User: The target is the C4-type zinc ribbon domain-containing protein.

Target sequence: MAKKEAADLSVEEKLKTLYQLQTTLSGIDEKKALRGELPLEVQDLEDELEGLNIRVDKIKHDIADAEDAIHGNQQLIQEAQKSVERYQHQLDEVKNNREYDTLTKEIEYQSLEIELANKKIKEAAMAIDERKRDLEMAQQTISERQIDLDEKREELDEIMQETREEEDKLKARAKELELKIEPRLLTSFKRIRKNARNGLGIVYVQRDACGGCFNKIPPQRQLDIRMHKKIIVCEYCGRILVDPELAGVTISPAATEEKPKRAKRTTRKKKDAPAED

Starting minibinder: SYVARAEALIAFVEILIAFLEQIRAQAPPGDVNKLERADYMKDLAERYLARLERLEALFRNGEDSELLRQRLEKLRKLVAKVRAIVENIRAQ

Computed backbone of the complex, before any changes:
Amino acid sequence: MAKKEAADLSVEEKLKTLYQLQTTLSGIDEKKALRGELPLEVQDLEDELEGLNIRVDKIKHDIADAEDAIHGNQQLIQEAQKSVERYQHQLDEVKNNREYDTLTKEIEYQSLEIELANKKIKEAAMAIDERKRDLEMAQQTISERQIDLDEKREELDEIMQETREEEDKLKARAKELELKIEPRLLTSFKRIRKNARNGLGIVYVQRDACGGCFNKIPPQRQLDIRMHKKIIVCEYCGRILVDPELAGVTISPAATEEKPKRAKRTTRKKKDAPAED
Amino acid sequence: SYVARAEALIAFVEILIAFLEQIRAQAPPGDVNKLERADYMKDLAERYLARLERLEALFRNGEDSELLRQRLEKLRKLVAKVRAIVENIRAQ
């Protein structure tokens, strides 16, 4: 069927072209929305992994600090043991009770210091063992999350490439359709569409109502819409109104050709449902 | 052929999912770490299965390209990592 020049386009053809443009623009919006959310999911997982790596570094630092504390207390024990030996040798040469009591007190002091240092070593060793278990668990989590991140990055790359290619095709289609529409009508349509919450600037009549805001449309106005003699807008929301047939929605009075030839996905859930025939 | 390779990986991932379901069924209810690891890895393996099934369908339709071959190899490596983690969970 040969296409008429733009100067020959009827109001019906202009409205049909405008509805096709809206479908194309909505497709662009869907591609943008999908593309915008997936990078955030990847970033969230990247941030989780960074936090886990920081935690691993802290755990390693804590282990190193506890190992240093063990070394320091081992040195204290060695020094205290040498002091005890020295004082014990001095006891062999003591001639009075005052010197004996003094040396005995010093040995007791050093023995208590050894006992305290051994307790600190035991506590640090237990802490090291606990932190090593924490480290192993954190490293397991990092490894498992890294596998998930690698797959999500691959999925993101695929979707980004496919989404951009499809969006570019839709943009080219939209530009083509816009050239067929007079500039004032196009500007008005885009303004209506931009102000509409659902991004619809042209809708078809559904159940005697506007397909965008669902306010009822008087019967005379519905007749005028079907006549395609002028552009009619909703008095409530300002959207352009068309009939379902112009929008490509087929309402068939004869259902003889609508057999479910395609094995539709089961609309009924299969539970222990009785066979009703 | 690449159809056969995809089919083999699909079968292997289905085995891994079955092992993860068995781990979940046999783990003590109080072993929260083991259960959470098994559930996470099962969800991951199910995502890989879906991607492998899509690749198999593409190869069956004759859409054999270097890009699709690379995607299959990357998935094979990811499945091997999941297998290693499943064995670690089982040993736990």
């Amino acid at each position: 069927m040969a296409k008429k020049e733009a100067a020959d386009l009827s109001v019906e053809e202009k409205l049909k072209t405008l509805y096709q443009l809206q479908t194309t623009l909505s497709g662009i919006d869907e591609k943008k929305a999908l593309r915008g959310e997936l990078p955030l999911e990847v970033q969230d997982l990247e941030d989780e992994l960074e936090g886990l790596n920081i935690r691993v570094d802290k755990i390693k630092h804590d282990i190193a600090d506890a190992e240093d504390a063990i070394h320091g207390n081992q040195q204290l024990i060695q020094e205290a043991q040498k002091s005890v030996e020295r004082y014990q040798h001095q006891l062999d040469e003591v001639k009075n009770n005052r010197e004996y009591d003094t040396l005995t007190k010093e040995i007791e002091y050093q023995s208590l210091e050894i006992e305290l240092a051994n307790k600190k070593i035991k506590e640090a060793a237990m802490a090291i063992d606990e932190r090593k278990r924490d480290l192993e668990m954190a490293q397991q989590t990092i490894s498992e999350r890294q596998i998930d991140l690698d797959e999500k990055r691959e999925e993101l790359d695929e979707i980004m490439q496919e989404t951009r290619e499809e969006e570019d095709k839709l943009k080219a289609r939209a530009k083509e359709l816009e050239l067929k529409i007079e500039p004032r009508l196009l500007t008005s349509f885009k303004r209506i569409r931009k102000n509409a919450r659902n991004g619809l600037g042209i809708v078809y009549v559904q159940r005697d109502a506007c397909g965008g805001c669902f306010n009822k449309i008087p019967p005379q106005r519905q007749l005028d819409i079907r006549m395609h003699k002028k552009i009619i807008v909703c008095e409530y929301c300002g959207r352009i109104l068309v009939d379902p047939e112009l929008a490509g929605v087929t309402i068939s009075p004869a259902a003889t050709e609508e057999k479910p030839k395609r094995a539709k996905r089961t609309t009924r859930k299969k539970k222990d449902a009785p066979a009703e025939d | 052929s690449y159809v056969a390779r995809a089919e083999a990986l699909i079968a292997f991932v289905e085995i891994l999912i079955a092992f993860l379901e068995q781990i979940r069924a046999q783990a003590p209810p109080g072993d929260v770490n083991k259960l959470e690891r098994a559930d996470y890895m099962k969800d991951l393996a199910e995502r890989y299965l879906a991607r492998l099934e899509r690749l198999e369908a593409l190869f069956r339709n004759g859409e054999d390209s270097e890009l699709l071959r690379q995607r299959l190899e990357k998935l094979r490596k990811l499945v091997a990592k999941v297998r290693a983690i499943v064995e670690n969970i089982r040993a736990q």

All structures here, and all verdicts on whether binding rises, falls or holds, are computed rather than measured.

Can L78→R in the binder be regarded as beneficial for predicted engagement of the target?

Reply: No, it is predicted to be detrimental. L78, on binder helix 3, rests against the target's E151. Arginine might seem a natural partner for that glutamate, but the variant has no reliable docked structure to show what it does. The starting design remains the template.

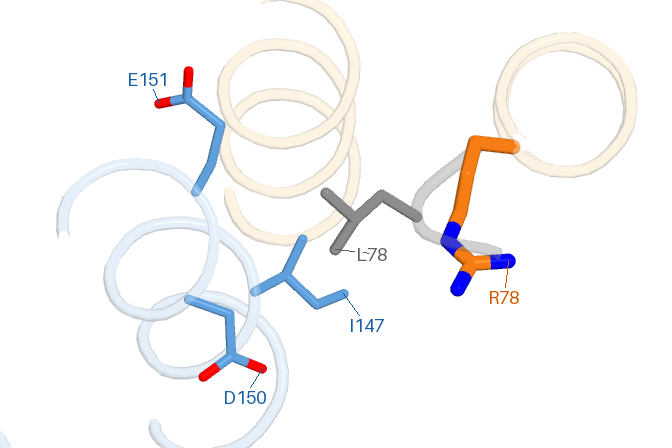
L78→R is overlaid on the template's pose near target I147, D150 and E151, with the old side chain gray, the new one orange and target residues blue. Here and below, any dashes link polar atoms that lie close in one sampled model; the text follows the consensus of the predictions, so the two can differ.

User: Claim: the R37→D/Y40→A/K74→E variant and the template are predicted to bind about equally. True or false?

Reply: False; the variant is predicted to bind worse. In the template, R37 and K74 form salt bridges with target E144 and E154, respectively, while Y40 lies against target R145 and D148 and hydrogen-bonds to the latter. The new contacts are uncertain, but placing acids opposite acids and removing the ring could each contribute.

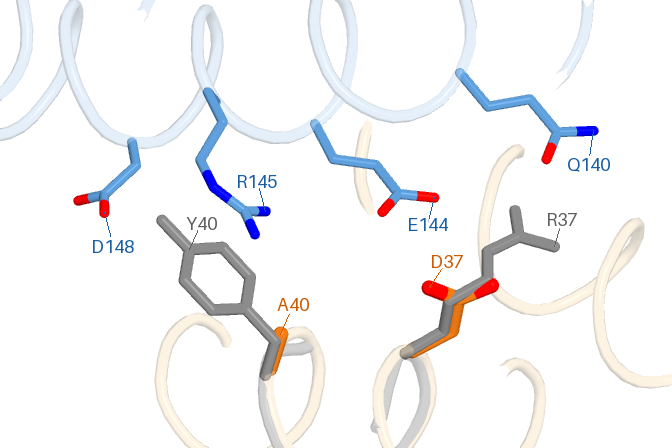
R37→D and Y40→A are overlaid on the template's pose beside target Q140, E144, R145 and D148.

User: Does L44→F/R47→A/R71→F reduce the binder's computed affinity?

Reply: Yes, computed affinity falls. Binder L44 sits against target D148, binder R47 pairs with D148 and E151, and binder R71 pairs with E158. The variant cannot be placed with confidence. Losing positive charges that face this acidic helix is a plausible cause, though the bulk of F44 may also matter.

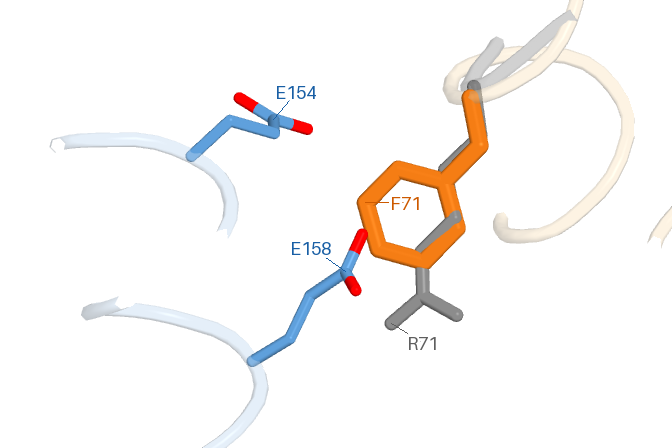
R71→F is superimposed on the template's pose near target E154 and E158.

User: True or false: Q22→R would cost the binder some of its predicted binding.

Reply: True, a loss is predicted. Q22, on binder helix 1, has no consistent contact with the target, and the arginine variant finds no dependable binding position. The contacts do not explain this result.

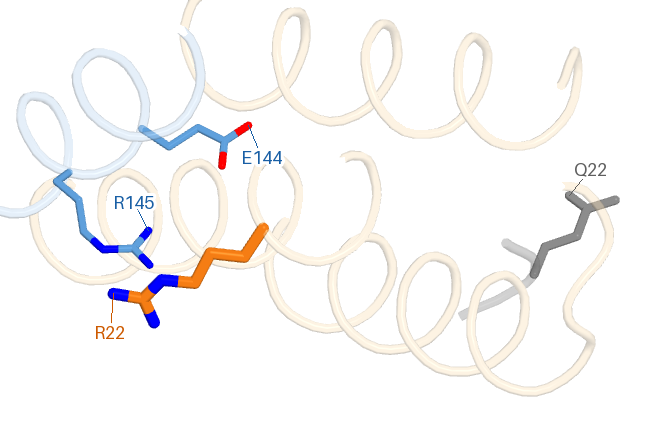
Q22→R appears on the template's pose with target E144 and R145.

User: Tighter or looser modelled binding after N33→F/K81→Q/N88→L?

Reply: Looser, as modelled. Binder N33 and N88 only graze target M137 and Q140, respectively, whereas binder K81 lies against target I147. Replacing K81 disturbs the most substantial of these contacts, but without a trustworthy structure of the variant, no single substitution can be blamed.

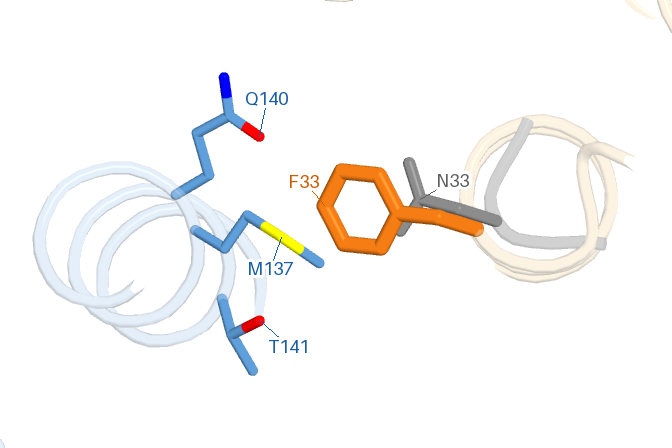
N33→F is overlaid on the template's pose by target M137, Q140 and T141.

User: Can you tell me whether N33→F alone improves or worsens predicted binding?

Reply: It improves predicted binding. On binder helix 2, the asparagine hardly reaches target M137, while phenylalanine packs against it, probably because a large nonpolar ring suits methionine. This also suggests that the previous loss involves K81→Q, N88→L or both. The F33 variant becomes the template.

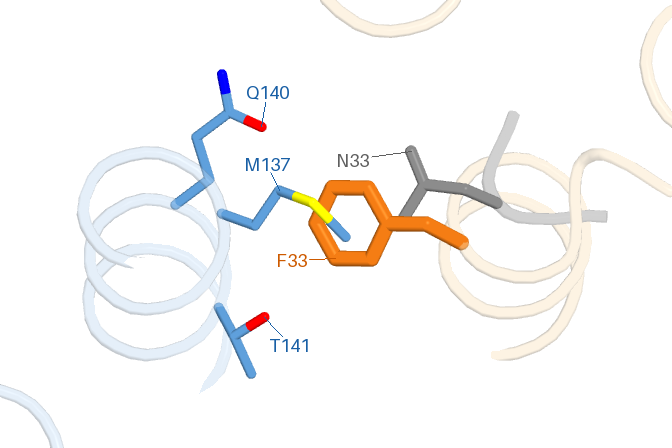
N33→F is shown with target M137, Q140 and T141.

User: Can K81→L be expected to benefit engagement of the target?

Reply: No, it is expected to be highly detrimental. K81, on binder helix 3, leans on target I147. Leucine looks like a reasonable match for isoleucine, yet no convincing complex emerges. Lysine's reach or charge may matter alongside its nonpolar stem.

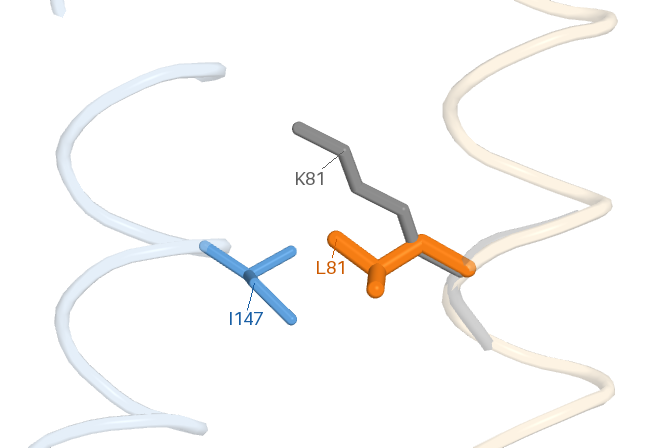
K81→L is superimposed on the template's pose next to target I147.

User: Claim: A50→V/L67→Q/L78→I leaves predicted binding about equal to the template's. True or false?

Reply: False; the variant is predicted to bind better. Binder position 50 makes no lasting contact either way, Q67 now brushes target Q161, and I78 trades leucine's packing on target E151 for a light touch on I147. Elsewhere, binder R37 gains packing on target Q140, and binder L44 on target I147, whose backbone now hydrogen-bonds with binder Y48. Binder R71 loses a salt bridge to target E162. The interface seems to resettle, with no substitution clearly responsible, and all three enter the template.

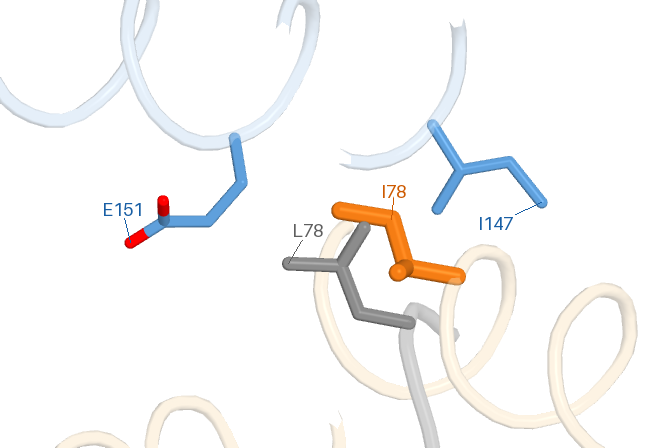
L78→I is shown with target I147 and E151.

User: Does R37→L/R51→K/Q92→M reduce the expected affinity?

Reply: Yes, expected affinity drops sharply. Binder R37 hydrogen-bonds to target Q140 and forms a salt bridge with E144, neither of which leucine can do. Binder R51 pairs with target E151 and E158, while Q92, in a binder loop, just skims target Q140. The variant's placement is unresolved, so the loss of R37 is only a likely contributor.

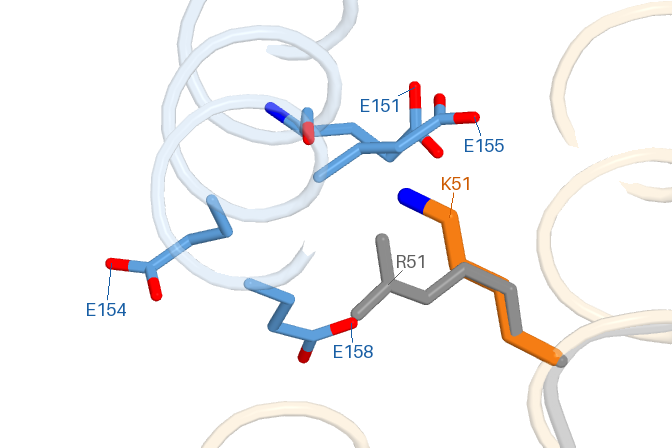
R51→K is overlaid on the template's pose near target E151, E154, E155 and E158.

User: True or false: E14→D would cost some modelled binding.

Reply: True, and the modelled loss is large. E14, on binder helix 1, has only a glancing contact with target K269. Aspartate keeps the charge on a shorter side chain, yet the variant does not dock reliably. So faint a contact does not account for the drop.

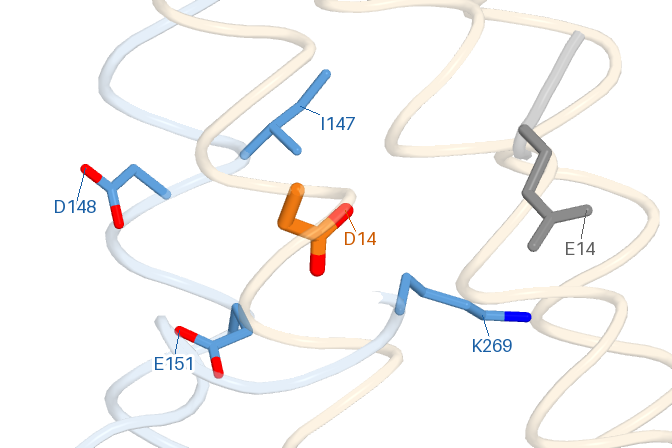
E14→D appears on the template's pose with target I147, D148, E151 and K269.

User: Tighter or looser predicted binding after K81→W?

Reply: Much looser, by prediction. Binder K81 rests on target I147, and with tryptophan there is no credible bound arrangement. Bulk alone is an unlikely explanation, since the smaller leucine also fares badly. Both remove a flexible, positively charged side chain.

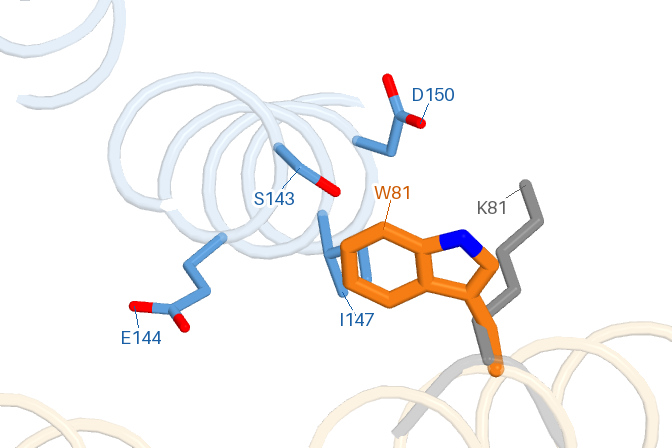
K81→W is superimposed on the template's pose beside target S143, E144, I147 and D150.

User: Can you tell me whether F33→L/V50→I/K81→R improves or worsens computed binding?

Reply: It greatly worsens computed binding. In the template, F33 covers target M137 and Q140, V50 has no stable partner, and K81 meets target I147. The new contacts cannot be established. Leucine may offer too little surface, or arginine may fit poorly despite keeping the charge, but the effects are not separated.

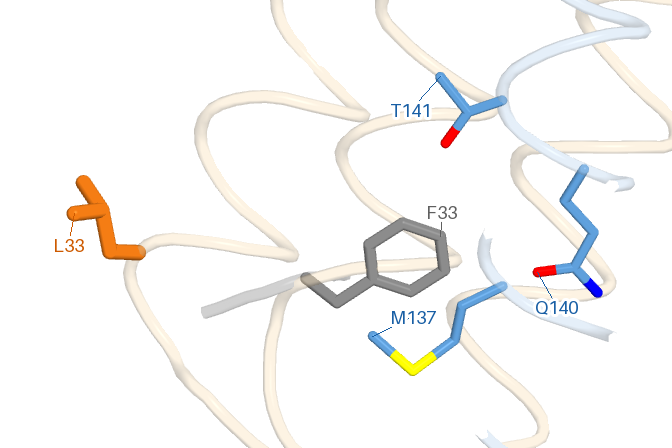
F33→L is overlaid on the template's pose by target M137, Q140 and T141.

User: Can E46→D be regarded as beneficial for predicted engagement?

Reply: No, it is predicted to be strongly detrimental. E46, on binder helix 2, makes no persistent target contact, and the aspartate variant has no well-defined pose. The contacts leave this unexplained.

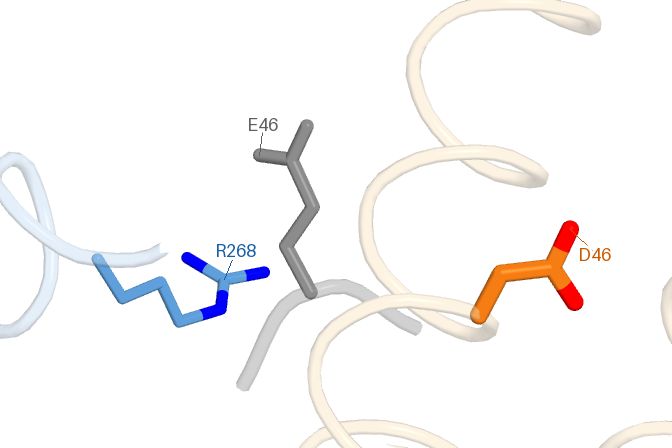
E46→D appears on the template's pose with target R268.

User: Claim: the I85→A variant and the template are expected to bind about equally. True or false?

Reply: False; the variant is expected to bind better. I85, on binder helix 3, presses against target E144 and I147, which alanine scarcely touches. Meanwhile, binder I78 gains packing on target E151. The smaller side chain may let the helix settle more favorably. A85 joins the template.

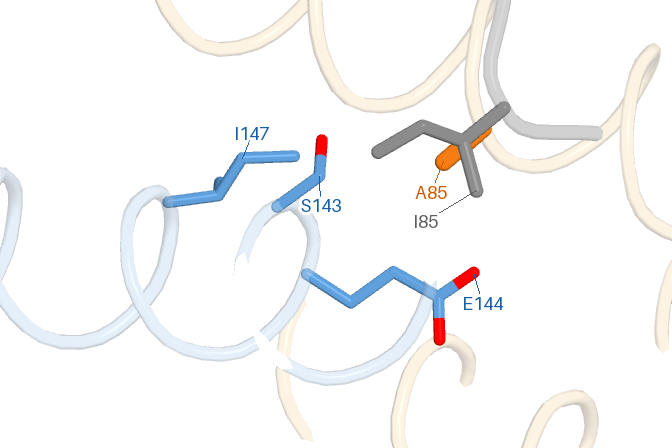
I85→A is shown with target S143, E144 and I147.

User: Does Y48→M/R51→Y/E53→Q reduce predicted affinity?

Reply: No, it raises predicted affinity. On binder helix 2, M48 keeps the packing on target E151 but gives up tyrosine's contacts with I147, including the backbone hydrogen bond. Y51 exchanges arginine's salt bridges to target E151 and E158 for packing along E154, E155 and E158, plus a hydrogen bond to E158. Binder position 53 loses a faint contact with target R268.

Nearby, binder L44 gains packing on target E151, binder R54 pairs with E158, and binder R71 shifts its salt bridge from E158 to E154. The ring plausibly adds contact surface while neighboring arginines take over the charge pairing, although no substitution is tested alone. This variant becomes the template.

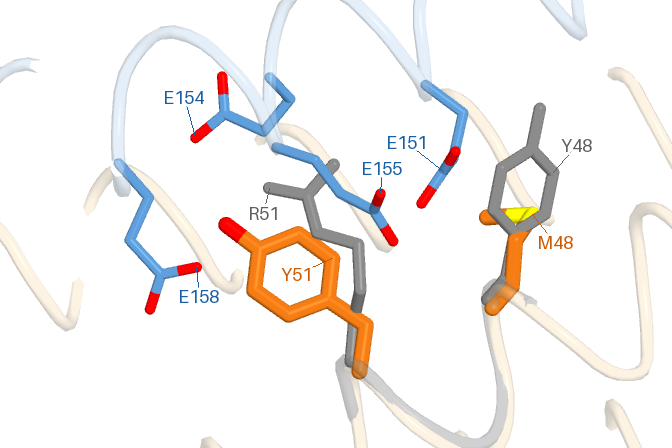
R51→Y and Y48→M are shown with the old binder laid onto the new pose, beside target E151, E154, E155 and E158.

User: True or false: E36→K would cost the binder some computed binding.

Reply: True, the computed loss is large. E36, on binder helix 2, has no regular target partner, and the lysine variant cannot be positioned reliably. The contacts offer no reason, but extra positive charge evidently does not guarantee a gain against this acidic site.

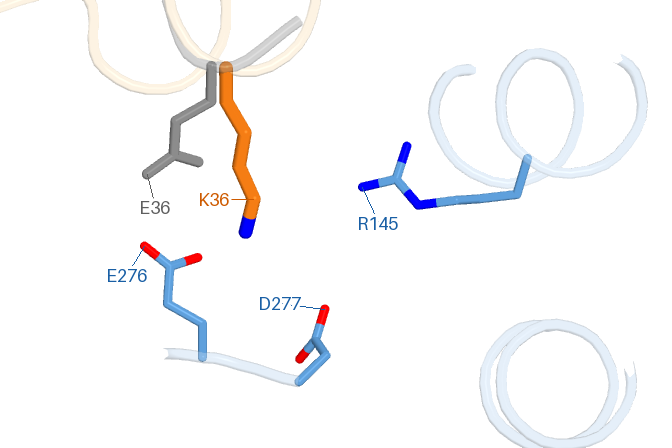
E36→K is overlaid on the template's pose with target R145, E276 and D277.

User: Tighter or looser modelled binding after Y40→K?

Reply: Looser, as modelled. Binder Y40 lies against target R145 and D148 and hydrogen-bonds to D148. Lysine still touches R145, but loses the D148 contacts and brings its positive charge close to the arginine's. Those changes probably outweigh new packing between binder I89 and target E144. The template keeps Y40.

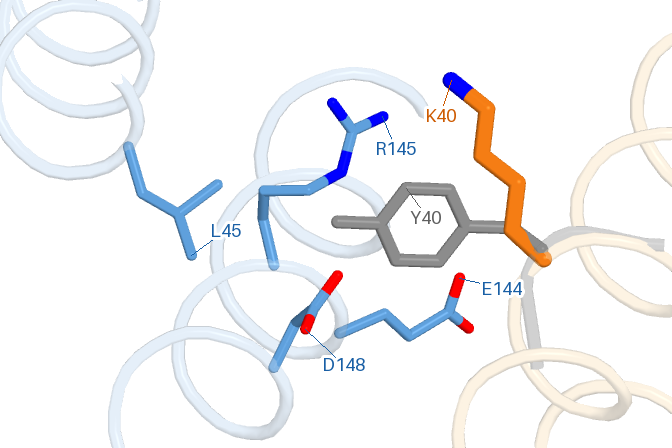
Y40→K is shown with target L45, E144, R145 and D148.

User: Which design is best overall, and what does this target want from a binder?

Reply: The best carries N33→F/Y48→M/A50→V/R51→Y/E53→Q/L67→Q/L78→I/I85→A. It is predicted to bind far better than the start, with a confidently modelled interface.

Final sequence: SYVARAEALIAFVEILIAFLEQIRAQAPPGDVFKLERADYMKDLAERMLVYLQRLEALFRNGEDSEQLRQRLEKLRKIVAKVRAAVENIRAQ

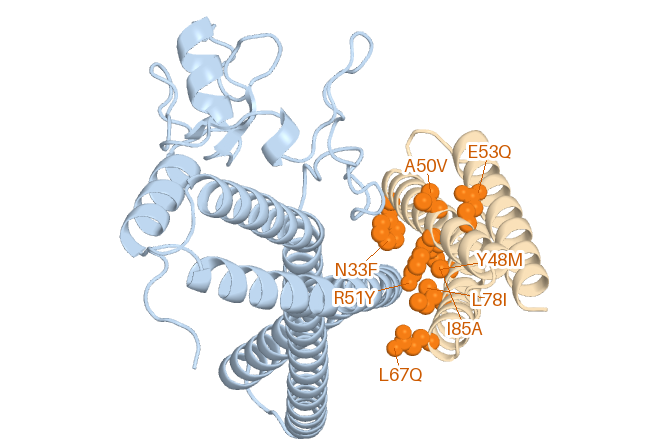
The final complex has the target in pale blue and the binder in pale orange, with side chains that differ from the start as orange spheres.

The predictions favor binder helices 2 and 3 lying along the target's acidic helical stretch from M137 to Q161, with long basic side chains placed to meet its carboxylates. Naming the binder residue first in each pairing, R37 meets E144, R47 meets D148 and E151, R54 meets E158, R71 meets E154 and D157, K74 meets E154, and K81 meets D150 while resting on I147.

They also favor aromatic binder residues: F33 against target M137, and Y40 and Y51 hydrogen-bonding to target D148 and E158. The binder's nonpolar M41, L44, M48 and I78 pack along target E144 to E151, its polar Q67 hydrogen-bonds to target Q161, and its position 85 does better with alanine than isoleucine. Of the retained substitutions, only N33→F and I85→A show a predicted benefit on their own.

The predictions disfavor replacing binder K81, putting lysine at 40 or arginine at 78, and combinations that strip out R37, R47, R71 or K74. They also caution against treating positions with little target contact as free to change, since both added positive charges and simple glutamate-to-aspartate swaps there lower predicted binding.